# Mutating a nanobody against a Glomeraceae ubiquitin-like protein

Our target was a ubiquitin-like domain-containing protein from the fungal family Glomeraceae, possibly just one domain of it. The site spanned strands, neighboring loops and a bit of helix, with acidic side chains set among isoleucines and an arginine. Every structure and binding effect you'll meet here was computed rather than measured.

Here is the target: MANIIDFRFKVHNKSDDDIFTIKIAWQTLVKDAIPTIKEKMATRNEQVPDEIKLYVDDPRGLAKELEPDDMISKHFNIDHIEEGLILIYPQ

And here is the starting nanobody: QLQLVESGGGLVQAGGSMRLSCAASRNVEIDVMGWHRQAPGKQRELVAKIYSGLIRYADSVKGRFTISRDNTKNTVYLQMNSLKVEDTAVYYCAARLAGKRSLYWGQGTQVTVSS

Folding the sequences together gives this model.
Amino acid sequence: MANIIDFRFKVHNKSDDDIFTIKIAWQTLVKDAIPTIKEKMATRNEQVPDEIKLYVDDPRGLAKELEPDDMISKHFNIDHIEEGLILIYPQ
Amino acid sequence: QLQLVESGGGLVQAGGSMRLSCAASRNVEIDVMGWHRQAPGKQRELVAKIYSGLIRYADSVKGRFTISRDNTKNTVYLQMNSLKVEDTAVYYCAARLAGKRSLYWGQGTQVTVSS
Repeated sequence: MANIIDFRFKVHNKSDDDIFTIKIAWQTLVKDAIPTIKEKMATRNEQVPDEIKLYVDDPRGLAKELEPDDMISKHFNIDHIEEGLILIYPQ
Repeated sequence: QLQLVESGGGLVQAGGSMRLSCAASRNVEIDVMGWHRQAPGKQRELVAKIYSGLIRYADSVKGRFTISRDNTKNTVYLQMNSLKVEDTAVYYCAARLAGKRSLYWGQGTQVTVSS
């Protein structure tokens, strides 16, 4: 059963006032989510780069990279997903 | 500025039921809504919350309390059944605006369960 969840995103150098959400199924691969992420960035009048890398924000320091074949949810606990944040790094 | 207005508290006999409501003062996008409580001399604790259709309860209230949300009204409800004296506390509504990190809090409503 696919759980569609609001994942929170921010372009890494933007303020927390620029956090946005995208509904994505929990088990979606990063590579399959990229087009949806870019579409959302475009509708928000963000610059949409040719390539992006995704990192899960870690308040203790080092953000954890999400590889293209990882699930978008790889580093998250569903019980605390409301605190999660994915950082978008333009390449 | 967002304000949260709780209603429905009061005095109830043990084993009884009570329903709390909390409405947001503005028509804004709220991504987390829930209830916390603080008993005398204790720290505020999570009771229940809703995010993206996912519901979490404190272990002490599972099976007895039910949280629900009406997204069209930015209103959250807490149905409390099989109340125990240990449920006596001030109950606080909490909400987070989409795109923010911090919770907004209501002023709280007293729930008193008498034996």

Numbering runs sequentially along each chain, without an antibody scheme. Of the binder's recognition loops, CDR1 lay beside target E82, CDR2 faced I5, D6 and the stretch from I78 to E82, and CDR3 reached R8, D16, D17, D57 and E82. A script chose the mutations, and each trial was compared with the best design so far, which I'll call the parent.

## Trial 1: Y51->D and S52->F

Judged against the parent, Y51->D with S52->F conferred greatly diminished predicted binding. Both original CDR2 residues had hydrogen-bonded to the backbone of target D6, and Y51 had rested against target D6, I81 and E82. The variant could not be placed reliably. A new carboxylate among acids and a ring in a serine's space were both plausible causes.

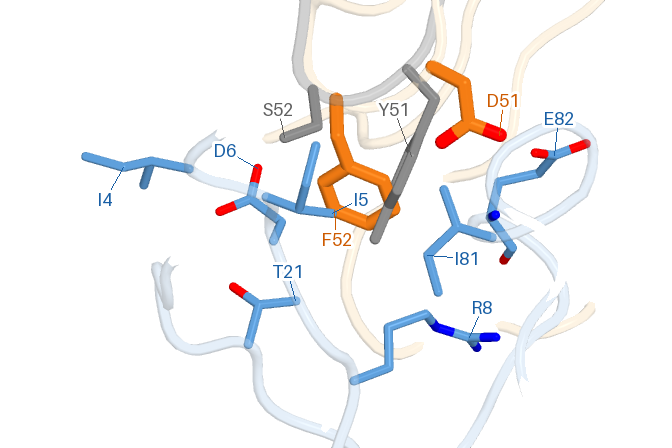
Y51->D and S52->F laid onto the parent's pose, with old side chains gray, new ones orange, and target residues including D6, I81 and E82 blue. These views use one predicted model apiece and draw its polar contacts as dashes; some don't hold up in repeat predictions, and the text doesn't count them.

## Trial 2: D31->A and R101->K

D31->A with R101->K made the nanobody bind far worse in the prediction. D31, in CDR1, had only grazed target R8, while R101, in CDR3, had formed salt bridges with target D16 and D57. No dependable complex emerged. Lysine kept the positive charge, so we might suspect the lost aspartate, but neither mutation was tested alone.

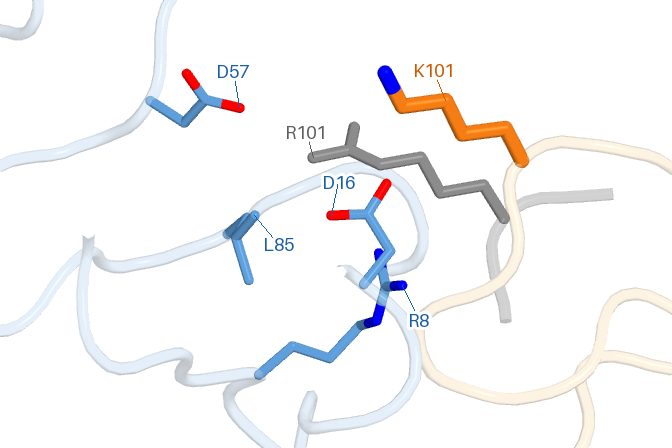
R101->K laid onto the parent's pose, near target R8, D16 and D57.

## Trial 3: K49->R and Y51->T

The short version for K49->R with Y51->T: much worse expected binding. K49, in CDR2, had formed a salt bridge with target E82, which Y51 also touched. Arginine preserved the charge in a bulkier form, while threonine probably couldn't cover the ring's surface. The variant's position was too uncertain to check.

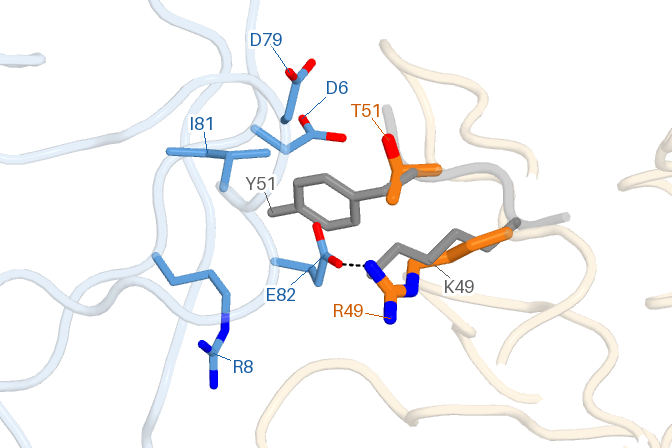
K49->R and Y51->T, with target D6, D79, I81 and E82.

## Trial 4: R56->N and K100->R

With R56->N and K100->R, predicted affinity was roughly maintained. In CDR2, N56 gave up arginine's hydrogen bond to target H80 and just brushed D79. In CDR3, R100 preserved the backbone hydrogen bond to target R8 and the salt bridge with D17. Binder K49 gained a hydrogen bond to target D79's backbone, and binder R96 settled against R8, but the parent stayed.

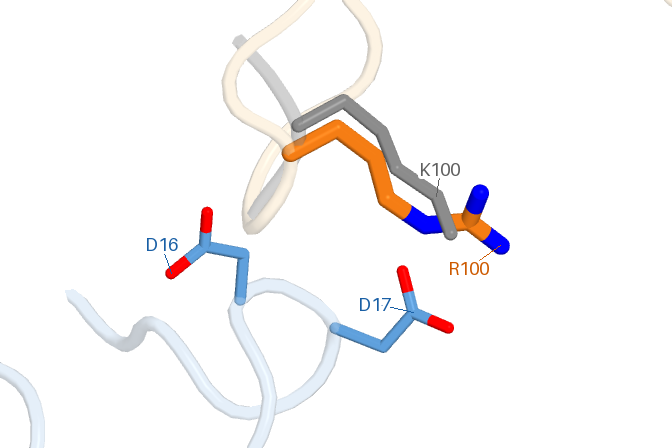
K100->R beside target D16 and D17.

## Trial 5: Y51->K

Compared with the parent, Y51->K conferred sharply reduced binding in the model. This time the CDR2 tyrosine changed alone, and that was enough to leave no trustworthy pose. You might expect lysine to suit target D6 and E82, but a flexible, charged chain apparently couldn't replace a broad ring lying against them and I81.

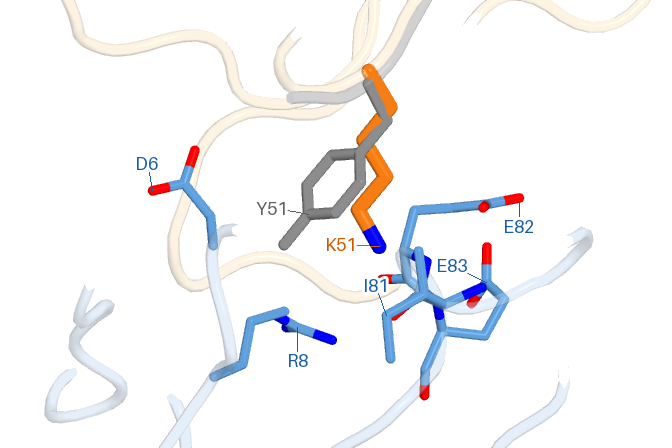
Y51->K laid onto the parent's pose, among target D6, R8, I81 and E82.

## Trial 6: Y51->L and L54->F

Y51->L and L54->F were predicted to make the nanobody bind far worse. L54, also in CDR2, had nestled against target I5 and I78. Both replacements were hydrophobic, yet no convincing arrangement appeared, suggesting that shape mattered as well as greasiness.

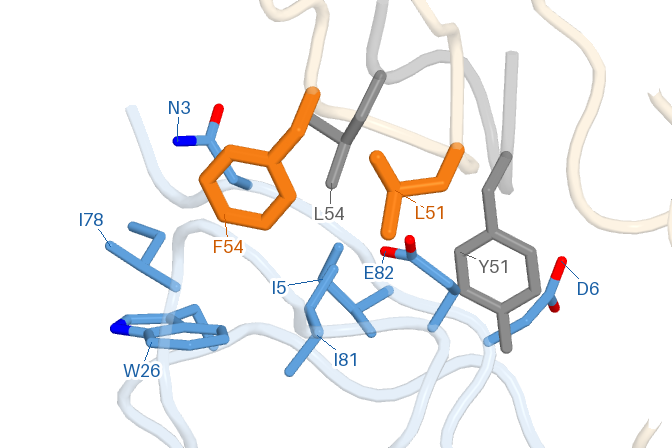
Y51->L and L54->F, with target I5, D6, I78 and I81.

## Trial 7: L54->F and R101->P

In short, L54->F with R101->P meant much worse predicted binding. Proline removed the charge that had paired with target D16 and D57 and may have distorted CDR3, while phenylalanine added bulk beside target I5 and I78. Without a reliable structure, we couldn't apportion the loss.

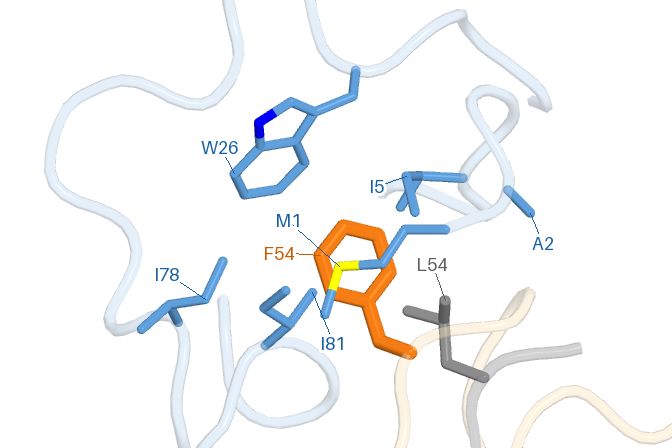
L54->F near target I5, W26, I78 and I81.

## Trial 8: V32->A and K100->R

After V32->A and K100->R, computed affinity worsened. V32, in CDR1, had leaned on target E82, and K100 had paired with target D17; the variant's contacts were uncertain. Since R100 had been tolerated in trial 4, the shortened side chain at position 32 was the likelier cause.

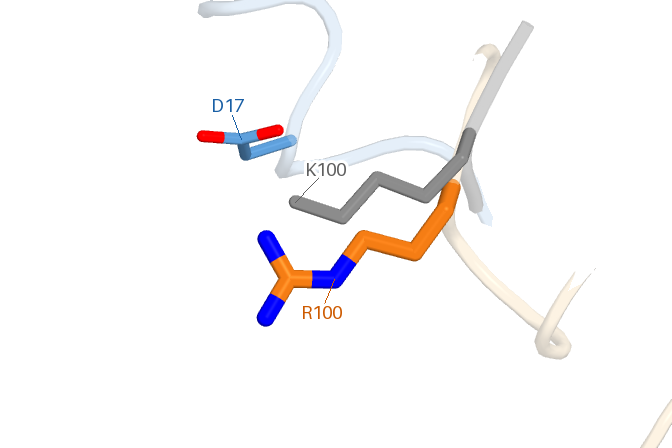
K100->R beside target D17.

## Trial 9: L54->F

Set against the parent, L54->F alone conferred far weaker predicted binding. Leucine had fitted against target I5 and I78, whereas phenylalanine left the binder without a well-defined position. I'd infer that the rigid ring suited this patch poorly, which could also have contributed in trials 6 and 7.

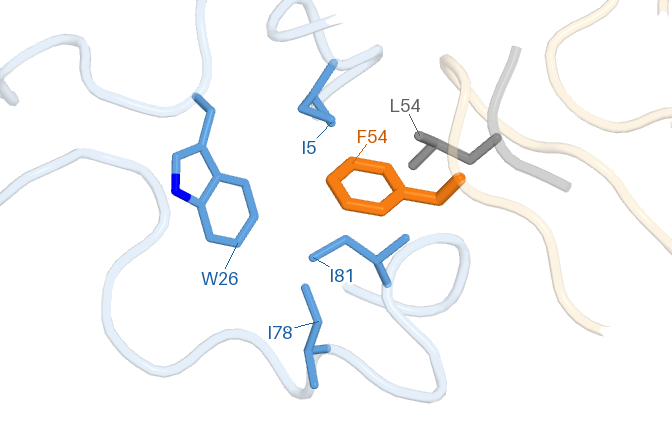
L54->F with target I5, W26, I78 and I81.

## Trial 10: S52->H and R96->N

S52->H with R96->N made the modelled binding far worse. S52 had hydrogen-bonded to both the side chain and backbone of target D6, and R96, in CDR3, to the backbone of target E82. No credible pose remained. Histidine may have been too large, asparagine too short, or both.

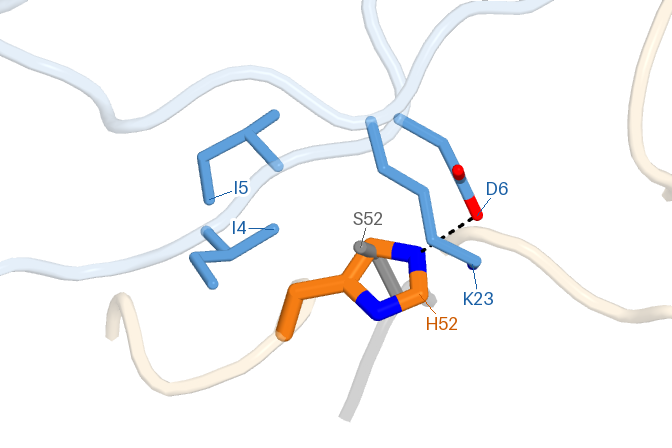
S52->H near target I4, I5, D6 and K23.

## Trial 11: R56->K and K100->N

The short version for R56->K with K100->N: little change in expected binding. K56 only skimmed target D79 and H80, and N100 lost the bonds to target R8 and D17. Binder K49 also stopped pressing against target E82. Those contacts seemed dispensable here, but the mutations weren't carried forward.

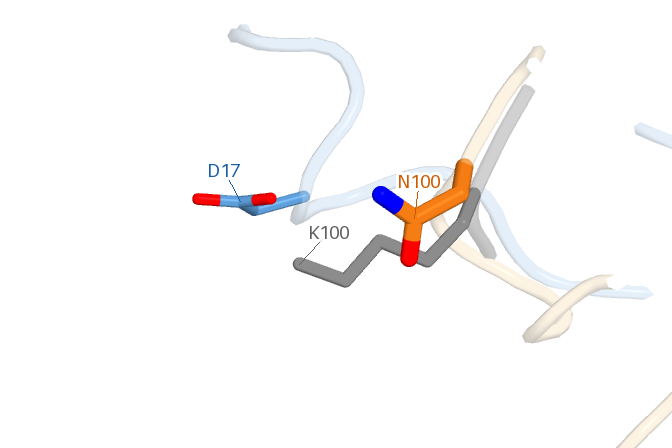
K100->N beside target D17.

## Trial 12: K49->H and R96->Y

With K49->H and R96->Y, predicted affinity fell steeply. Both original residues had held target E82, through a salt bridge and a hydrogen bond to its backbone, respectively. The variant had no secure placement, perhaps because largely neutral rings had replaced long, positive side chains around that acid.

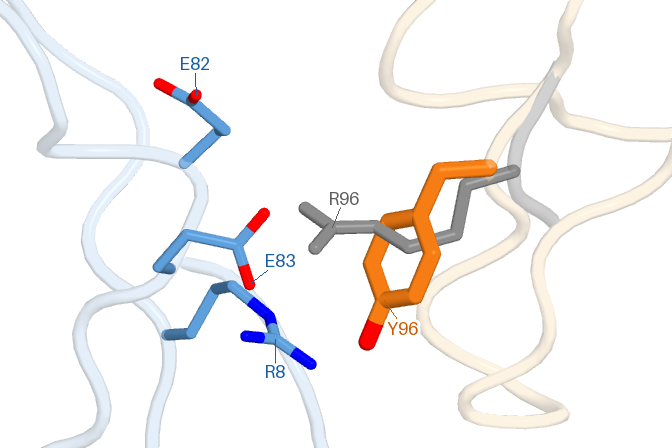
R96->Y laid onto the parent's pose, near target R8, E82 and E83.

## Trial 13: L97->Q and G99->S

Judged against the parent, L97->Q with G99->S conferred greatly improved predicted binding. In CDR3, L97 had made no consistent contact, and Q97 merely grazed target R8. But where G99 had brushed target D16, D17 and I19, S99 made a backbone-to-backbone hydrogen bond with I19.

Meanwhile, target R8 gained a salt bridge from binder D31, packing from R96 and a backbone hydrogen bond from A98, although binder V32 slipped off target E82. Serine, less flexible than glycine, may have organized the loop, but the credit belonged to the pair. This became the parent.

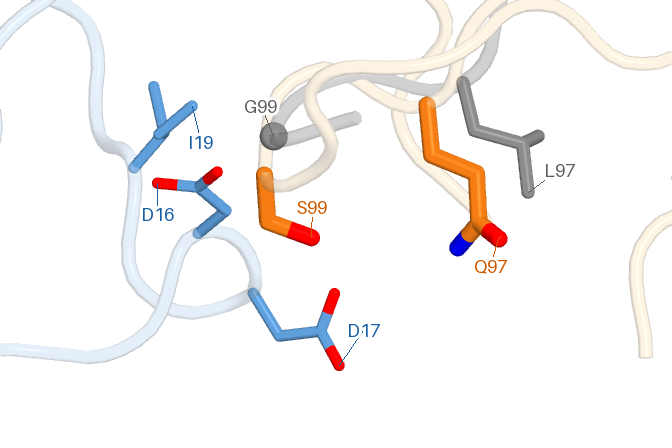
L97->Q and G99->S, with target D16, D17 and I19.

## Trial 14: L54->F and S99->K

L54->F with S99->K made the nanobody bind far worse in the model. F54 lay against target N3 and I5, leaving I78. K99 traded the bond to target I19 for packing on D17 and a hydrogen bond to its backbone, and binder D31 lost its salt bridge with target R8. Phenylalanine had already hurt alone, so lysine's share was unclear.

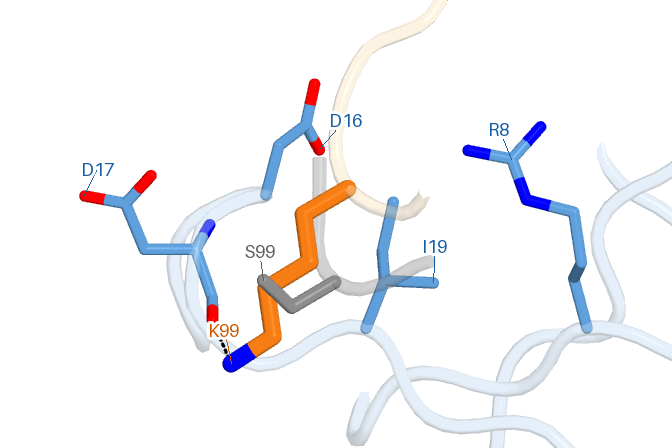
S99->K among target R8, D16, D17 and I19.

## Trial 15: K49->F and R96->L

Put briefly, K49->F with R96->L gave much worse expected binding. Neither hydrophobic side chain could reproduce the originals' polar bonds to target E82, and no reliable complex was found. As in trial 12, removing both positive charges probably left that acid poorly partnered.

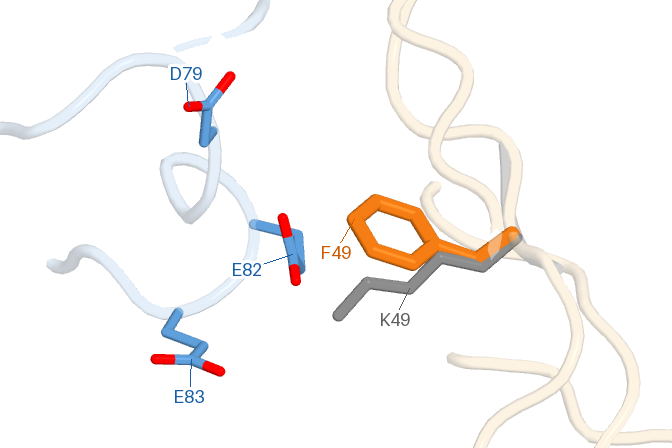
K49->F laid onto the parent's pose, near target D79, E82 and E83.

## Trial 16: D31->W and R96->E

After D31->W and R96->E, computed affinity worsened greatly. Tryptophan removed the charge that had paired with target R8, and glutamate put an acid where arginine had bonded to target E82's backbone. Crowding or repulsion could have followed, though the structure was too doubtful to say.

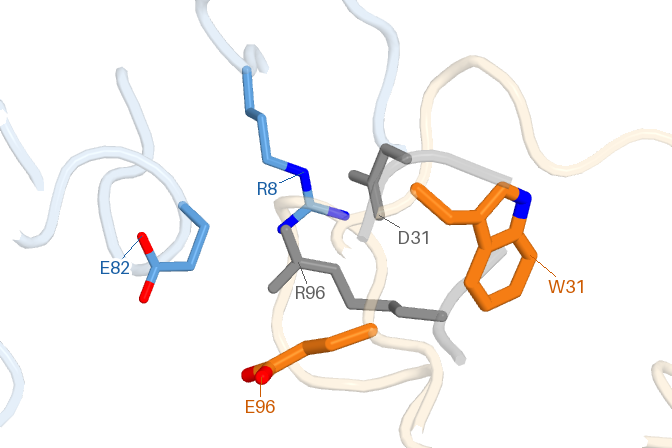
D31->W and R96->E laid onto the parent's pose, beside target R8 and E82.

## Trial 17: R56->N

Relative to the parent, R56->N conferred improved predicted binding. The hydrogen bond to target H80 gave way to a light touch on D79, and binder K49 gained a hydrogen bond to D79's backbone. Perhaps the smaller residue let CDR2 settle closer. The same shift had brought no gain in trial 4, but that variant carried K100->R and had a different parent. This time N56 was kept.

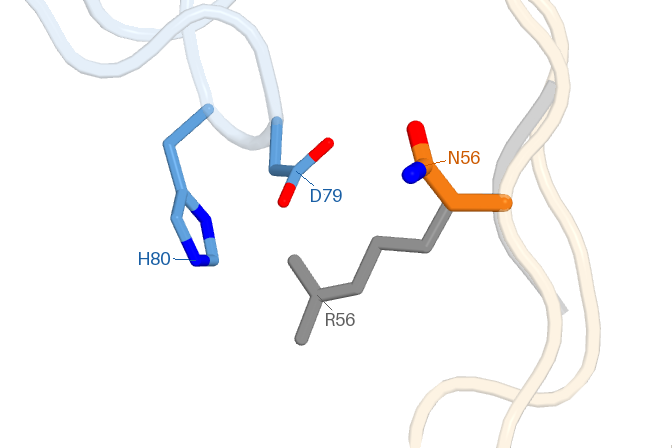
R56->N beside target D79 and H80.

## Trial 18: S99->Y

S99->Y was predicted to make the nanobody bind far worse. Tyrosine lost the backbone bond to target I19 and only brushed R8, D16 and I19. Binder D31 and R96 loosened from R8, as did Y51 from target D6. The bulky ring seemed to unsettle the interface well beyond its own position.

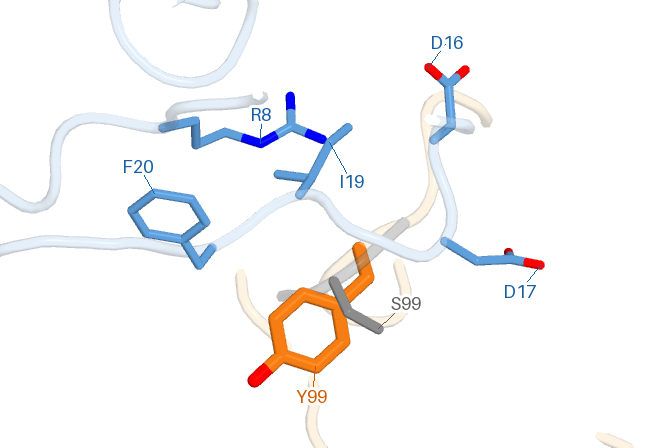
S99->Y among target R8, D16, D17 and I19.

## Trial 19: V32->F and R101->K

The short version for V32->F with R101->K: better predicted binding. V32 was back against target E82 in this parent, and F32 kept that contact. K101 retained the salt bridges to target D16 and D57, added a backbone-to-backbone hydrogen bond with D16 and packing against I19, and avoided arginine's close approach to the positive target K10. Binder Y51 also reached target R8.

R101->K had appeared in trial 2's loss, so its partner mutation or the reshaped CDR3 presumably mattered. Both mutations were kept, with neither isolated.

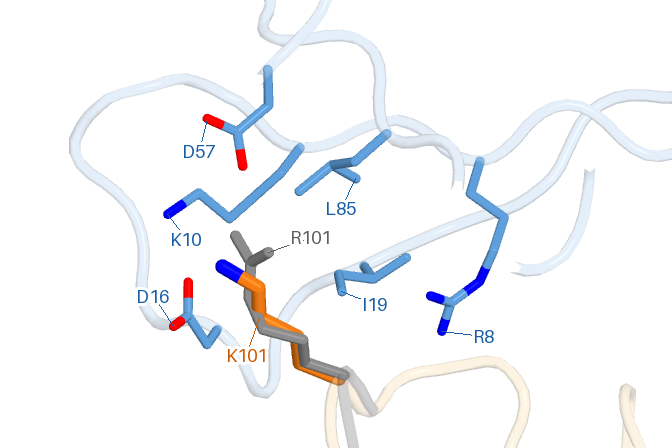
R101->K with target K10, D16, I19 and D57.

## Together: V32->F, R56->N, L97->Q, G99->S and R101->K

Trial 19 gave the best design overall, with a confidently modelled interface and far better predicted binding than the start.

Here is its sequence: QLQLVESGGGLVQAGGSMRLSCAASRNVEIDFMGWHRQAPGKQRELVAKIYSGLINYADSVKGRFTISRDNTKNTVYLQMNSLKVEDTAVYYCAARQASKKSLYWGQGTQVTVSS

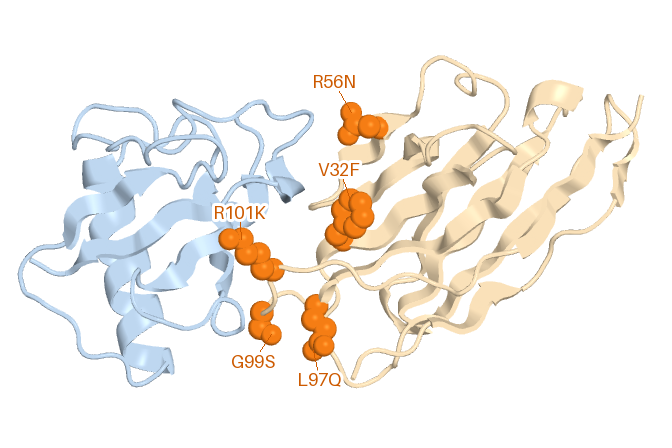
The whole final complex, with the target pale blue, the binder pale orange and side chains that differ from the start as orange spheres.

So what did this target want? In CDR2, the predictions favored Y51 spread across target D6, R8, I81 and E82, and L54 against target I5 and I78. They also favored a small hydrogen-bonding S52 at target D6 and long, positive K49 and R96 around target E82, though that evidence came from paired mutations. A short, polar N56 suited target D79.

In CDR3, they favored Q97 together with a small S99, whose backbone met target I19, and a positive K101 toward target D16 and D57. Position 100 appeared more forgiving. In CDR1, the favored design had an acidic D31 facing target R8 and a sizeable hydrophobic F32 against target E82.

The clearest things to avoid, by these predictions, were lysine in place of Y51, phenylalanine at 54 and tyrosine at 99, along with stripping the binder's positive charges from around target E82.